Side-chain replacements in a minibinder modelled against ferredoxin

The starting design was an 80-residue helical minibinder that laid its second and third helices against an acidic face of its target, ferredoxin. All structures and outcomes were predicted by computation, and experiments might give different results.

Target sequence: MSWINVAPYADIEGEETLPIEVDGQKICLYNLDGKVFATDNQCTHGDAALSDGLIQEGGLIECPLHEGTFDIRTGEAKGAPCTQDLRCHEIKVEGGVIYLRPAAR

Starting design: SLPQRRAPKTLRLLALFDDDLAAIKDGRAREMVHATVKQILKLAIRGNMEVVNHYLARLKKLGYSDIAEKAERTIKRYIQ

Computed backbone of the complex, before any changes:
Amino acid sequence: MSWINVAPYADIEGEETLPIEVDGQKICLYNLDGKVFATDNQCTHGDAALSDGLIQEGGLIECPLHEGTFDIRTGEAKGAPCTQDLRCHEIKVEGGVIYLRPAAR
Amino acid sequence: SLPQRRAPKTLRLLALFDDDLAAIKDGRAREMVHATVKQILKLAIRGNMEVVNHYLARLKKLGYSDIAEKAERTIKRYIQ
């Protein structure tokens, strides 16, 4: 078993980001035009939660305090000072429920 | 599930900015300011004032000081 029910889709409908916790792991969910993505919530550059940041054009999440950016779909660090990629998690939405399959460490 | 929901507090407070947002003629700027004010209110309700202050300063730097000051007053009146 690998898919975990983490939230109703209604919780992220009309929002850009949603912080969640799954088995002690802090994860950020993103809503990009109705499609849901997931990364670790901790910015790899420093002590900041990505769920506090703003989504930028092109599907980028901006770290709130350091202004580095990451590709929400792939986790790739796109802008200084962020150089280490985010870990992405698999998502499916079925029956109005968001399911997550955590990435391996 | 509940038979009816109230609008979240963030959205009720964000509605106070409808006229301010409508006055911004550039659509991209309006969307950016809208998202920034929404995030400010959301984070203030959650108590994360360090990030709130960062975004307030960004609005002021970008020429939206009136909106930033209104957001500061809204936080003091309805959240703190």

At the centre, binder Gln39 hydrogen-bonded to the backbone of target Ser51, Asp52 and Gly53, while binder Tyr55 and Val51 covered target Leu54 and Leu65, respectively. Around them, binder Arg28, Lys42 and Arg58 paired with target glutamates. Each mutant was made from, and compared with, the best design so far, termed the incumbent. Residues below are the binder's unless assigned to the target.

The first mutant changed Ala7 to Met, at a helix 1 position without lasting target contact, and Arg28 to Lys, at a helix 2 salt bridge to target Glu57. The pair was predicted to be tolerated, leaving the incumbent in place. Met7 stayed free and Lys28 kept the bridge, suggesting that either positive side chain could serve.

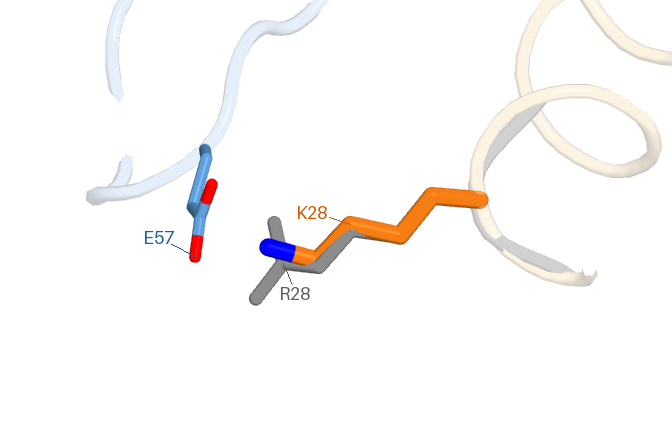
Arg28 to Lys is shown with the old side chain in gray, the new one in orange and target Glu57 in blue. The close-ups each come from a single predicted structure, whose polar contacts are dashed; the discussion ignores those that don't recur across predictions.

Arg28 to Glu was next combined with Leu43 to Phe, where the helix 2 leucine had rested against target Asp52. This mutant severely underperformed in silico and could not be placed reliably on the target. Repulsion from target Glu57 or crowding by the ring could have been responsible.

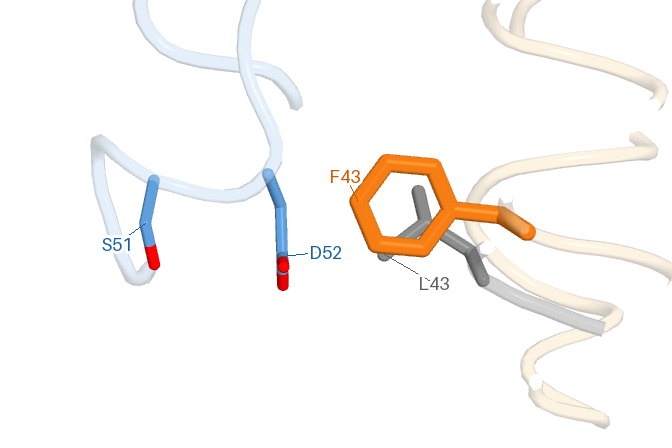
Leu43 to Phe is shown beside target Ser51 and Asp52.

Also in helix 2, Ala35 to Trp and Lys38 to Tyr replaced a residue that grazed target Leu54 and one that hydrogen-bonded to the backbone of target Gly14. Predicted binding was much weaker. The arrangement of the complex was uncertain, so a poor fit of the bulky rings remained only a possibility.

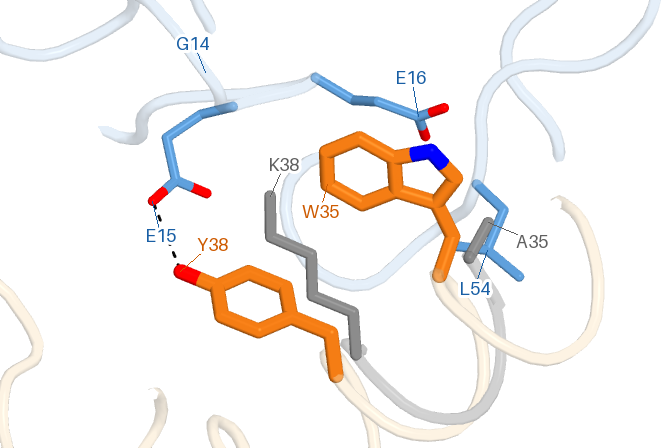
Ala35 to Trp and Lys38 to Tyr are shown with target Gly14, Glu15, Glu16 and Leu54.

In helix 3, Val51 to Ile accompanied Arg58 to Lys. The valine had nestled against target Asp52, Pro64 and Leu65, and the arginine had bridged target Glu62 and Glu67. The replacements were predicted to destabilize the complex, and no dependable binding mode emerged. Isoleucine may have been too large, or lysine less able than arginine's broad guanidinium group to span two carboxylates.

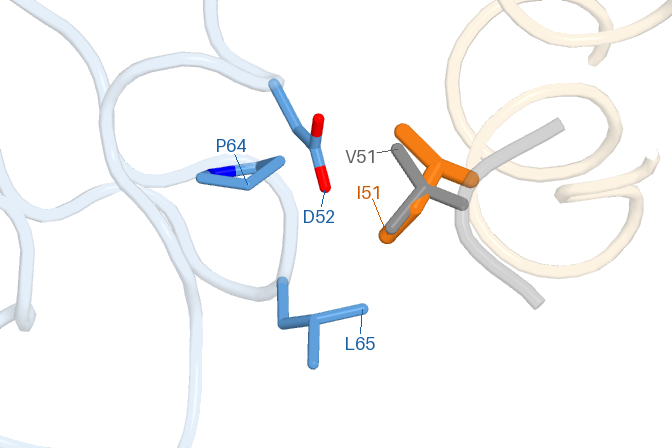
Val51 to Ile is shown with target Asp52, Pro64 and Leu65.

Gln4 to Arg, at a helix 1 site then outside the interface, was paired with Arg28 to Lys opposite target Glu57. Predicted binding was essentially unchanged, and neither was kept. Arg4 found no partner, Lys28 only brushed target Glu57, and Val51 left target Pro64, suggesting some latitude in these contacts.

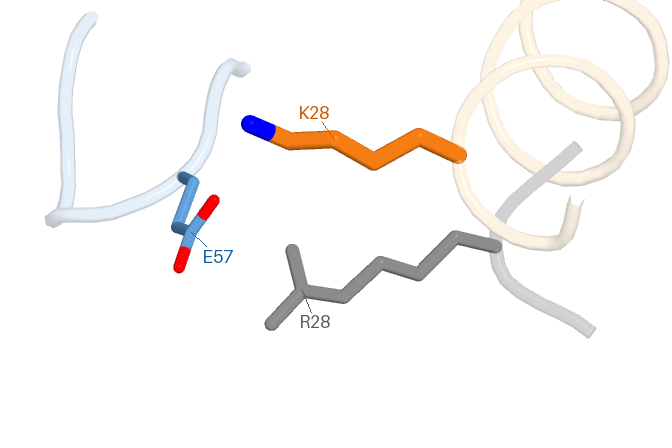
Arg28 to Lys is shown opposite target Glu57.

Val51 to Asn altered the residue lying on target Asp52, Pro64 and Leu65, while His54 to Phe replaced one that touched the same leucine and hydrogen-bonded to the proline's backbone. The mutant underperformed in silico, with its position on the target unresolved. Asparagine plausibly suited the nonpolar patch poorly, and a phenyl ring cannot supply histidine's hydrogen bond.

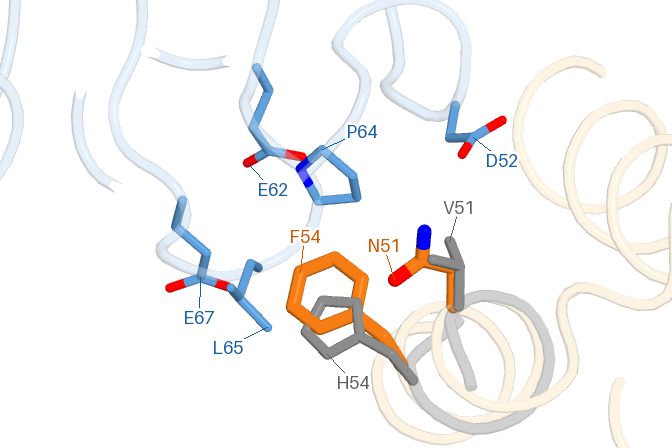
Val51 to Asn and His54 to Phe are shown with target Asp52, Glu62, Pro64, Leu65 and Glu67.

His54 to Asn and Arg58 to Lys changed neighbours that together engaged target Glu62, Pro64, Leu65 and Glu67. The combination was predicted to be highly damaging. No trustworthy geometry was obtained, but the loss suggested that retaining polarity and charge was insufficient without the original shape and reach.

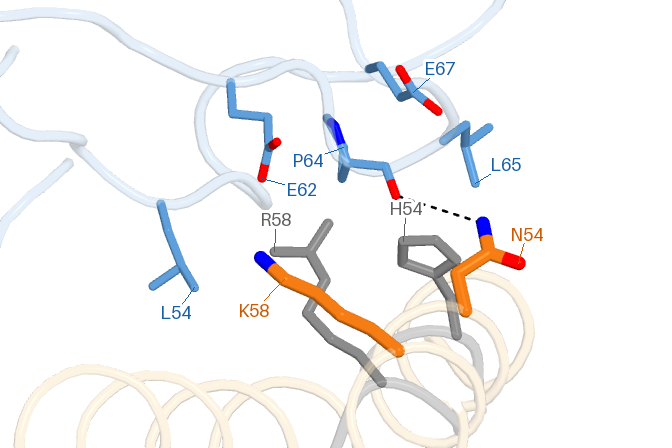
His54 to Asn and Arg58 to Lys are shown with target Leu54, Glu62, Pro64, Leu65 and Glu67.

Glu69 to Lys and Arg73 to Glu reversed two helix 4 charges that had no persistent target partners. The exchange was predicted to be tolerated but was not adopted. Both sites remained outside the interface, which probably explained the indifference, although Gln39 lost its bond to the backbone of target Ser51.

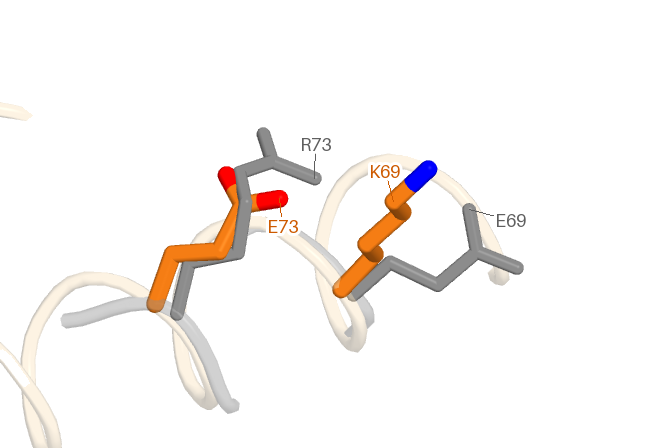
Glu69 to Lys and Arg73 to Glu are shown with no target residue near enough to draw.

Pro3 to Val, at an unengaged helix 1 site, came with Ala35 to Lys, where alanine had scarcely reached target Leu54. This mutant outperformed the starting design in silico and became the incumbent. Lys35 lay against target Glu16, formed a salt bridge with it and hydrogen-bonded to the backbone of target Ile55, while Lys42 released the backbone of target Thr17. A long, flexible cation probably suited this acidic surface, though a contribution from Val3 could not be excluded.

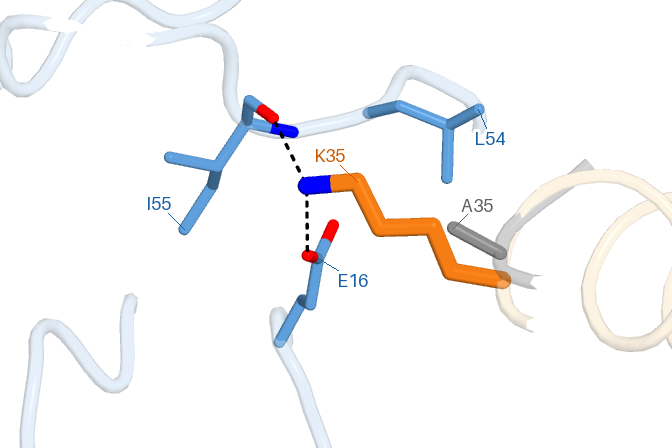
Ala35 to Lys is shown with target Glu16, Leu54 and Ile55.

Thr36 to His changed a helix 2 residue in marginal contact with target Leu54, and Lys76 to Glu changed a free one in helix 4. The pair was predicted to stabilize the complex, and both were carried forward. His36 settled against target Leu54 and His54 gained a hydrogen bond to target Glu67, while Lys38 lost a salt bridge to target Glu15. Fuller coverage of the leucine was a likely reason, although neither replacement was tested alone.

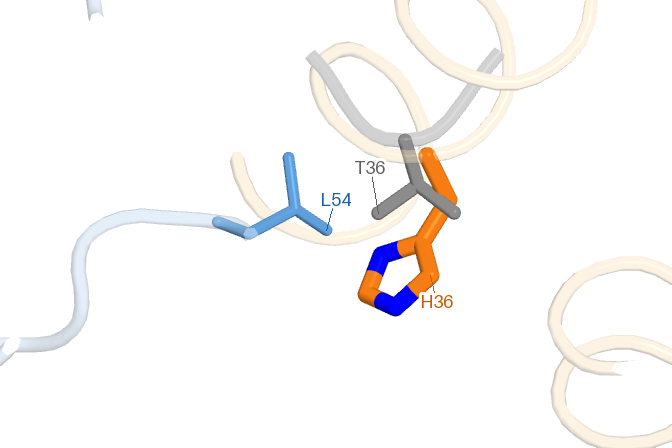
Thr36 to His is shown beside target Leu54.

Ala7 to Met and Leu11 to Glu altered two helix 1 residues lacking regular contact with the target. The mutant performed about as well in silico as the incumbent, which was retained. Lys38 regained its bridge to target Glu15, but neither new side chain engaged the target, consistent with the neutral result.

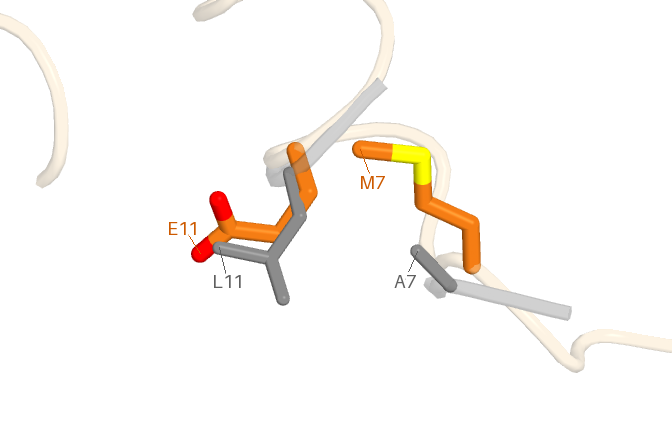
Ala7 to Met and Leu11 to Glu are shown with no target residue within drawing range.

Arg28 to Val and Arg58 to Ile replaced one arginine that now only skimmed target Glu57 and another that bridged target Glu62 and Glu67. Predicted binding was far weaker. Neither new residue held the target, the binder shifted, and Lys38 and His54 lost their bonds to target Gly14 and Glu67, respectively. Loss of the Arg58 salt bridges seemed the likelier cause.

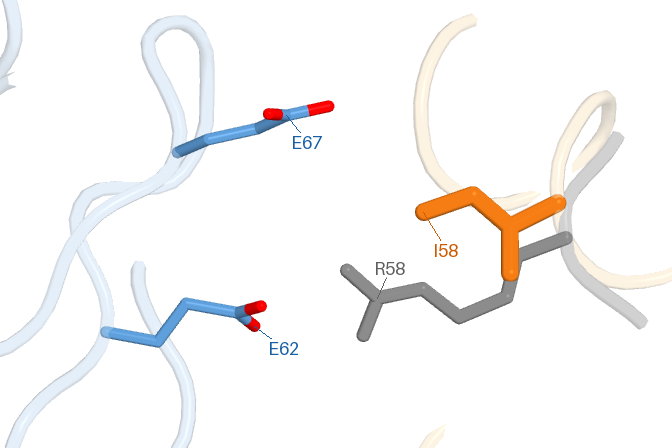
Arg58 to Ile is shown with target Glu62 and Glu67.

Lys42 to Tyr and Arg58 to Tyr changed the salt-bridge partners of target Glu15 and of target Glu62 and Glu67. They were predicted to destabilize the complex greatly. The tyrosines made no lasting contacts, the binder moved, and its hold on target Gly14, Gly53 and Leu65 loosened, although Lys38 picked up target Glu15. Neutral rings apparently could not stand in for the charges.

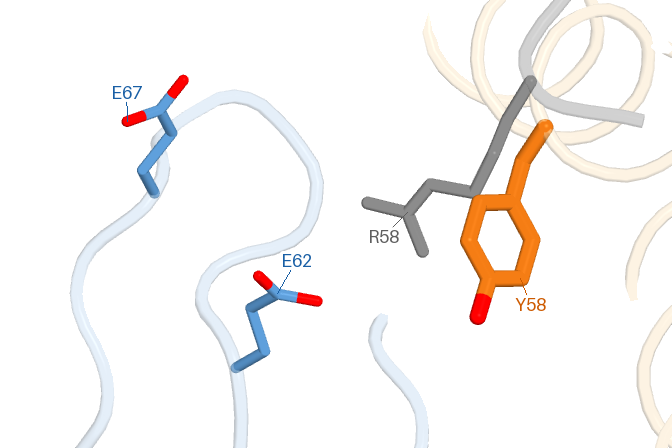
Arg58 to Tyr is shown with target Glu62 and Glu67.

Arg28 to His and Arg58 to Gln again altered the light touch on target Glu57 and the bridges to target Glu62 and Glu67. The mutant underperformed in silico by a wide margin. His28 was unengaged, Gln58 hydrogen-bonded only to target Glu62, and other contacts rearranged. A neutral hydrogen bond was probably a poor substitute for charge pairing.

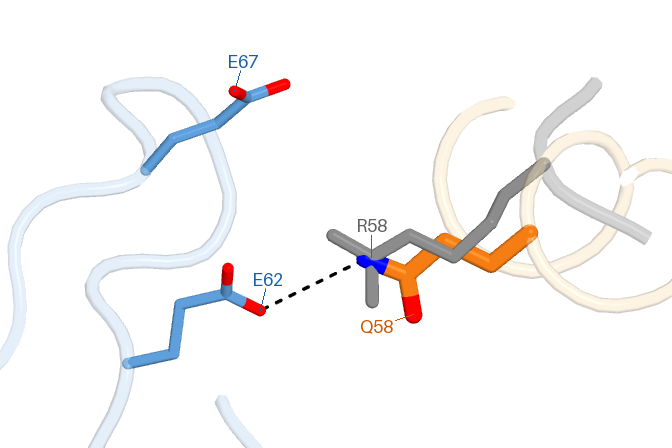
Arg58 to Gln is shown with target Glu62 and Glu67.

Gln39 to Thr was combined with His54 to Tyr. The glutamine had bonded to the backbone of target Asp52 and Gly53 and touched target Leu54, and the histidine had engaged target Leu65 and Glu67. The pair was predicted to be severely damaging. Thr39 kept only the leucine contact and Tyr54 leaned on target Pro64, while helix 2 traded several partners. Threonine was probably too short to reach the backbone, though histidine's lost contacts may also have mattered.

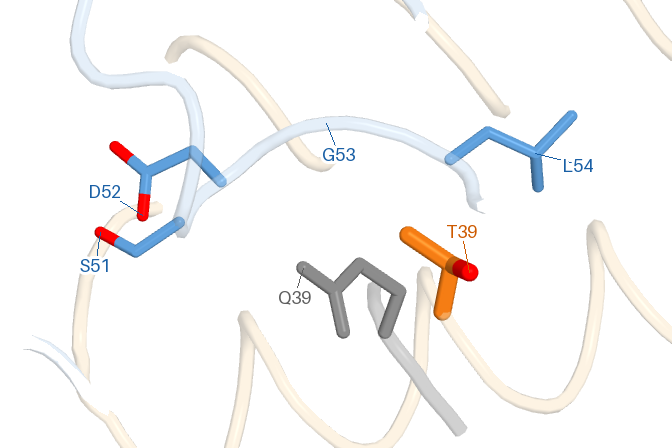
Gln39 to Thr is shown with target Ser51, Asp52, Gly53 and Leu54.

Arg28 to Phe and Lys38 to Glu replaced a glancing contact with target Glu57 and a hydrogen bond to the backbone of target Gly14. Predicted binding was weaker. Phe28 found no partner, Glu38 lay close to target Glu15, and the binder was displaced, plausibly through repulsion between the carboxylates.

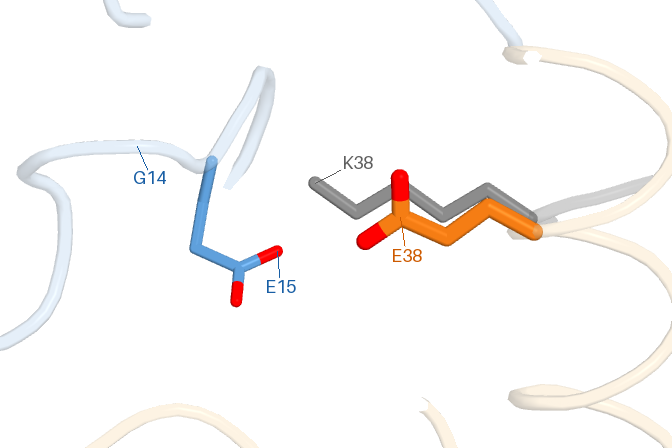
Lys38 to Glu is shown with target Gly14 and Glu15.

Lys38 to Arg, at that same backbone bond, accompanied Val51 to Phe, where valine sat on target Pro64 and Leu65. The pair was predicted to destabilize the complex. Arg38 preserved the bond, Phe51 kept valine's contacts, and both Phe51 and Arg46 reached target Asp52, but Glu50 and His54 came away from target Leu65. The larger ring may have crowded out its neighbours.

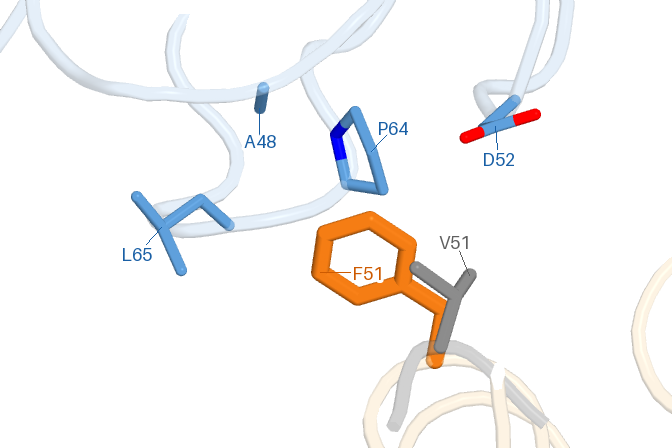
Val51 to Phe is shown with target Ala48, Asp52, Pro64 and Leu65.

Gln39 to Gly and Arg58 to Lys changed the residues holding the backbone of target Asp52 and Gly53 and the side chains of target Glu62 and Glu67. Predicted binding was much weaker, and no credible docking was found. Glycine has no side chain to make those bonds and favors helices poorly, but Lys58 may have shared the blame.

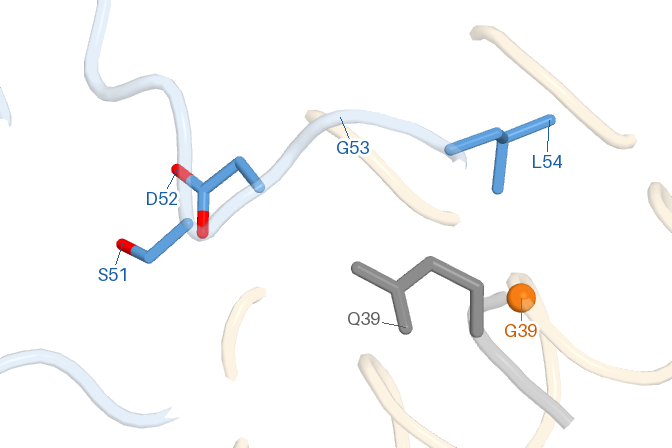
Gln39 to Gly is shown with target Ser51, Asp52, Gly53 and Leu54.

Ala7 to Met and Pro8 to Arg changed adjacent helix 1 residues, neither in sustained contact with the target. The pair was predicted to be strongly advantageous, and the mutant became the incumbent. Met7 rested on target Glu16, Val3 met target Asp11 and Leu18, and Gln4 hydrogen-bonded to that aspartate, while Arg8 stayed free. Lys35 switched to target Glu15, and Lys38 and Lys42 to target Glu16. Because Met7 had made no steady contact in mutants retaining Pro8, removing the proline may have let helix 1 reshape and reach the target.

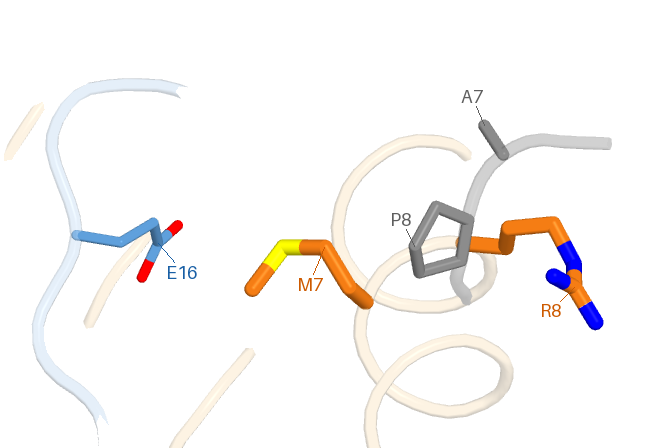
Ala7 to Met and Pro8 to Arg are shown with target Glu16, the old binder superimposed on the new pose.

This mutant was the best design overall and far outperformed the starting design in silico. It carried Pro3 to Val, Ala7 to Met, Pro8 to Arg, Ala35 to Lys, Thr36 to His and Lys76 to Glu.

Final design: SLVQRRMRKTLRLLALFDDDLAAIKDGRAREMVHKHVKQILKLAIRGNMEVVNHYLARLKKLGYSDIAEKAERTIERYIQ

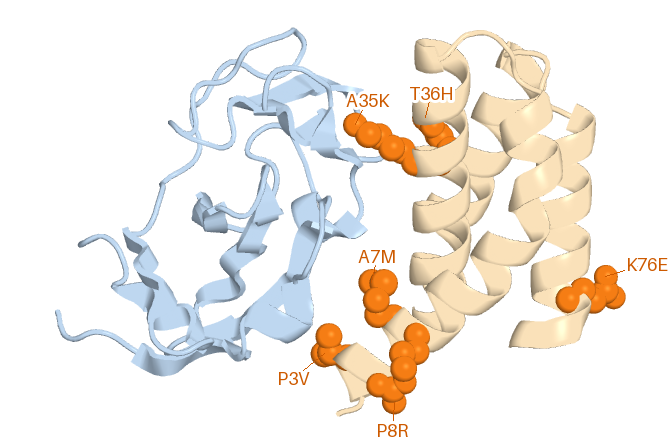
The final complex is shown with the target in pale blue, the binder in pale orange and the side chains that differ from the start as orange spheres.

Overall, the predictions favored long positive side chains facing the target's acids: Arg58 at target Glu62 and Glu67, and lysines at positions 35, 38 and 42 near target Glu15 and Glu16. They also favored Gln39 for backbone hydrogen bonding, His36 over target Leu54, a compact Val51 with His54 at target Pro64 and Leu65, and a helix 1 without its prolines that presented nonpolar Val3 and Met7. Position 28 accepted arginine or lysine, and helix 4 tolerated charge reversals. Although paired replacements left individual effects uncertain, the predictions argued against replacing Arg58, even with lysine, shortening Gln39, exchanging His54, placing acids at positions 28 or 38, and introducing large aromatic rings at positions 35, 38, 42, 43 or 51.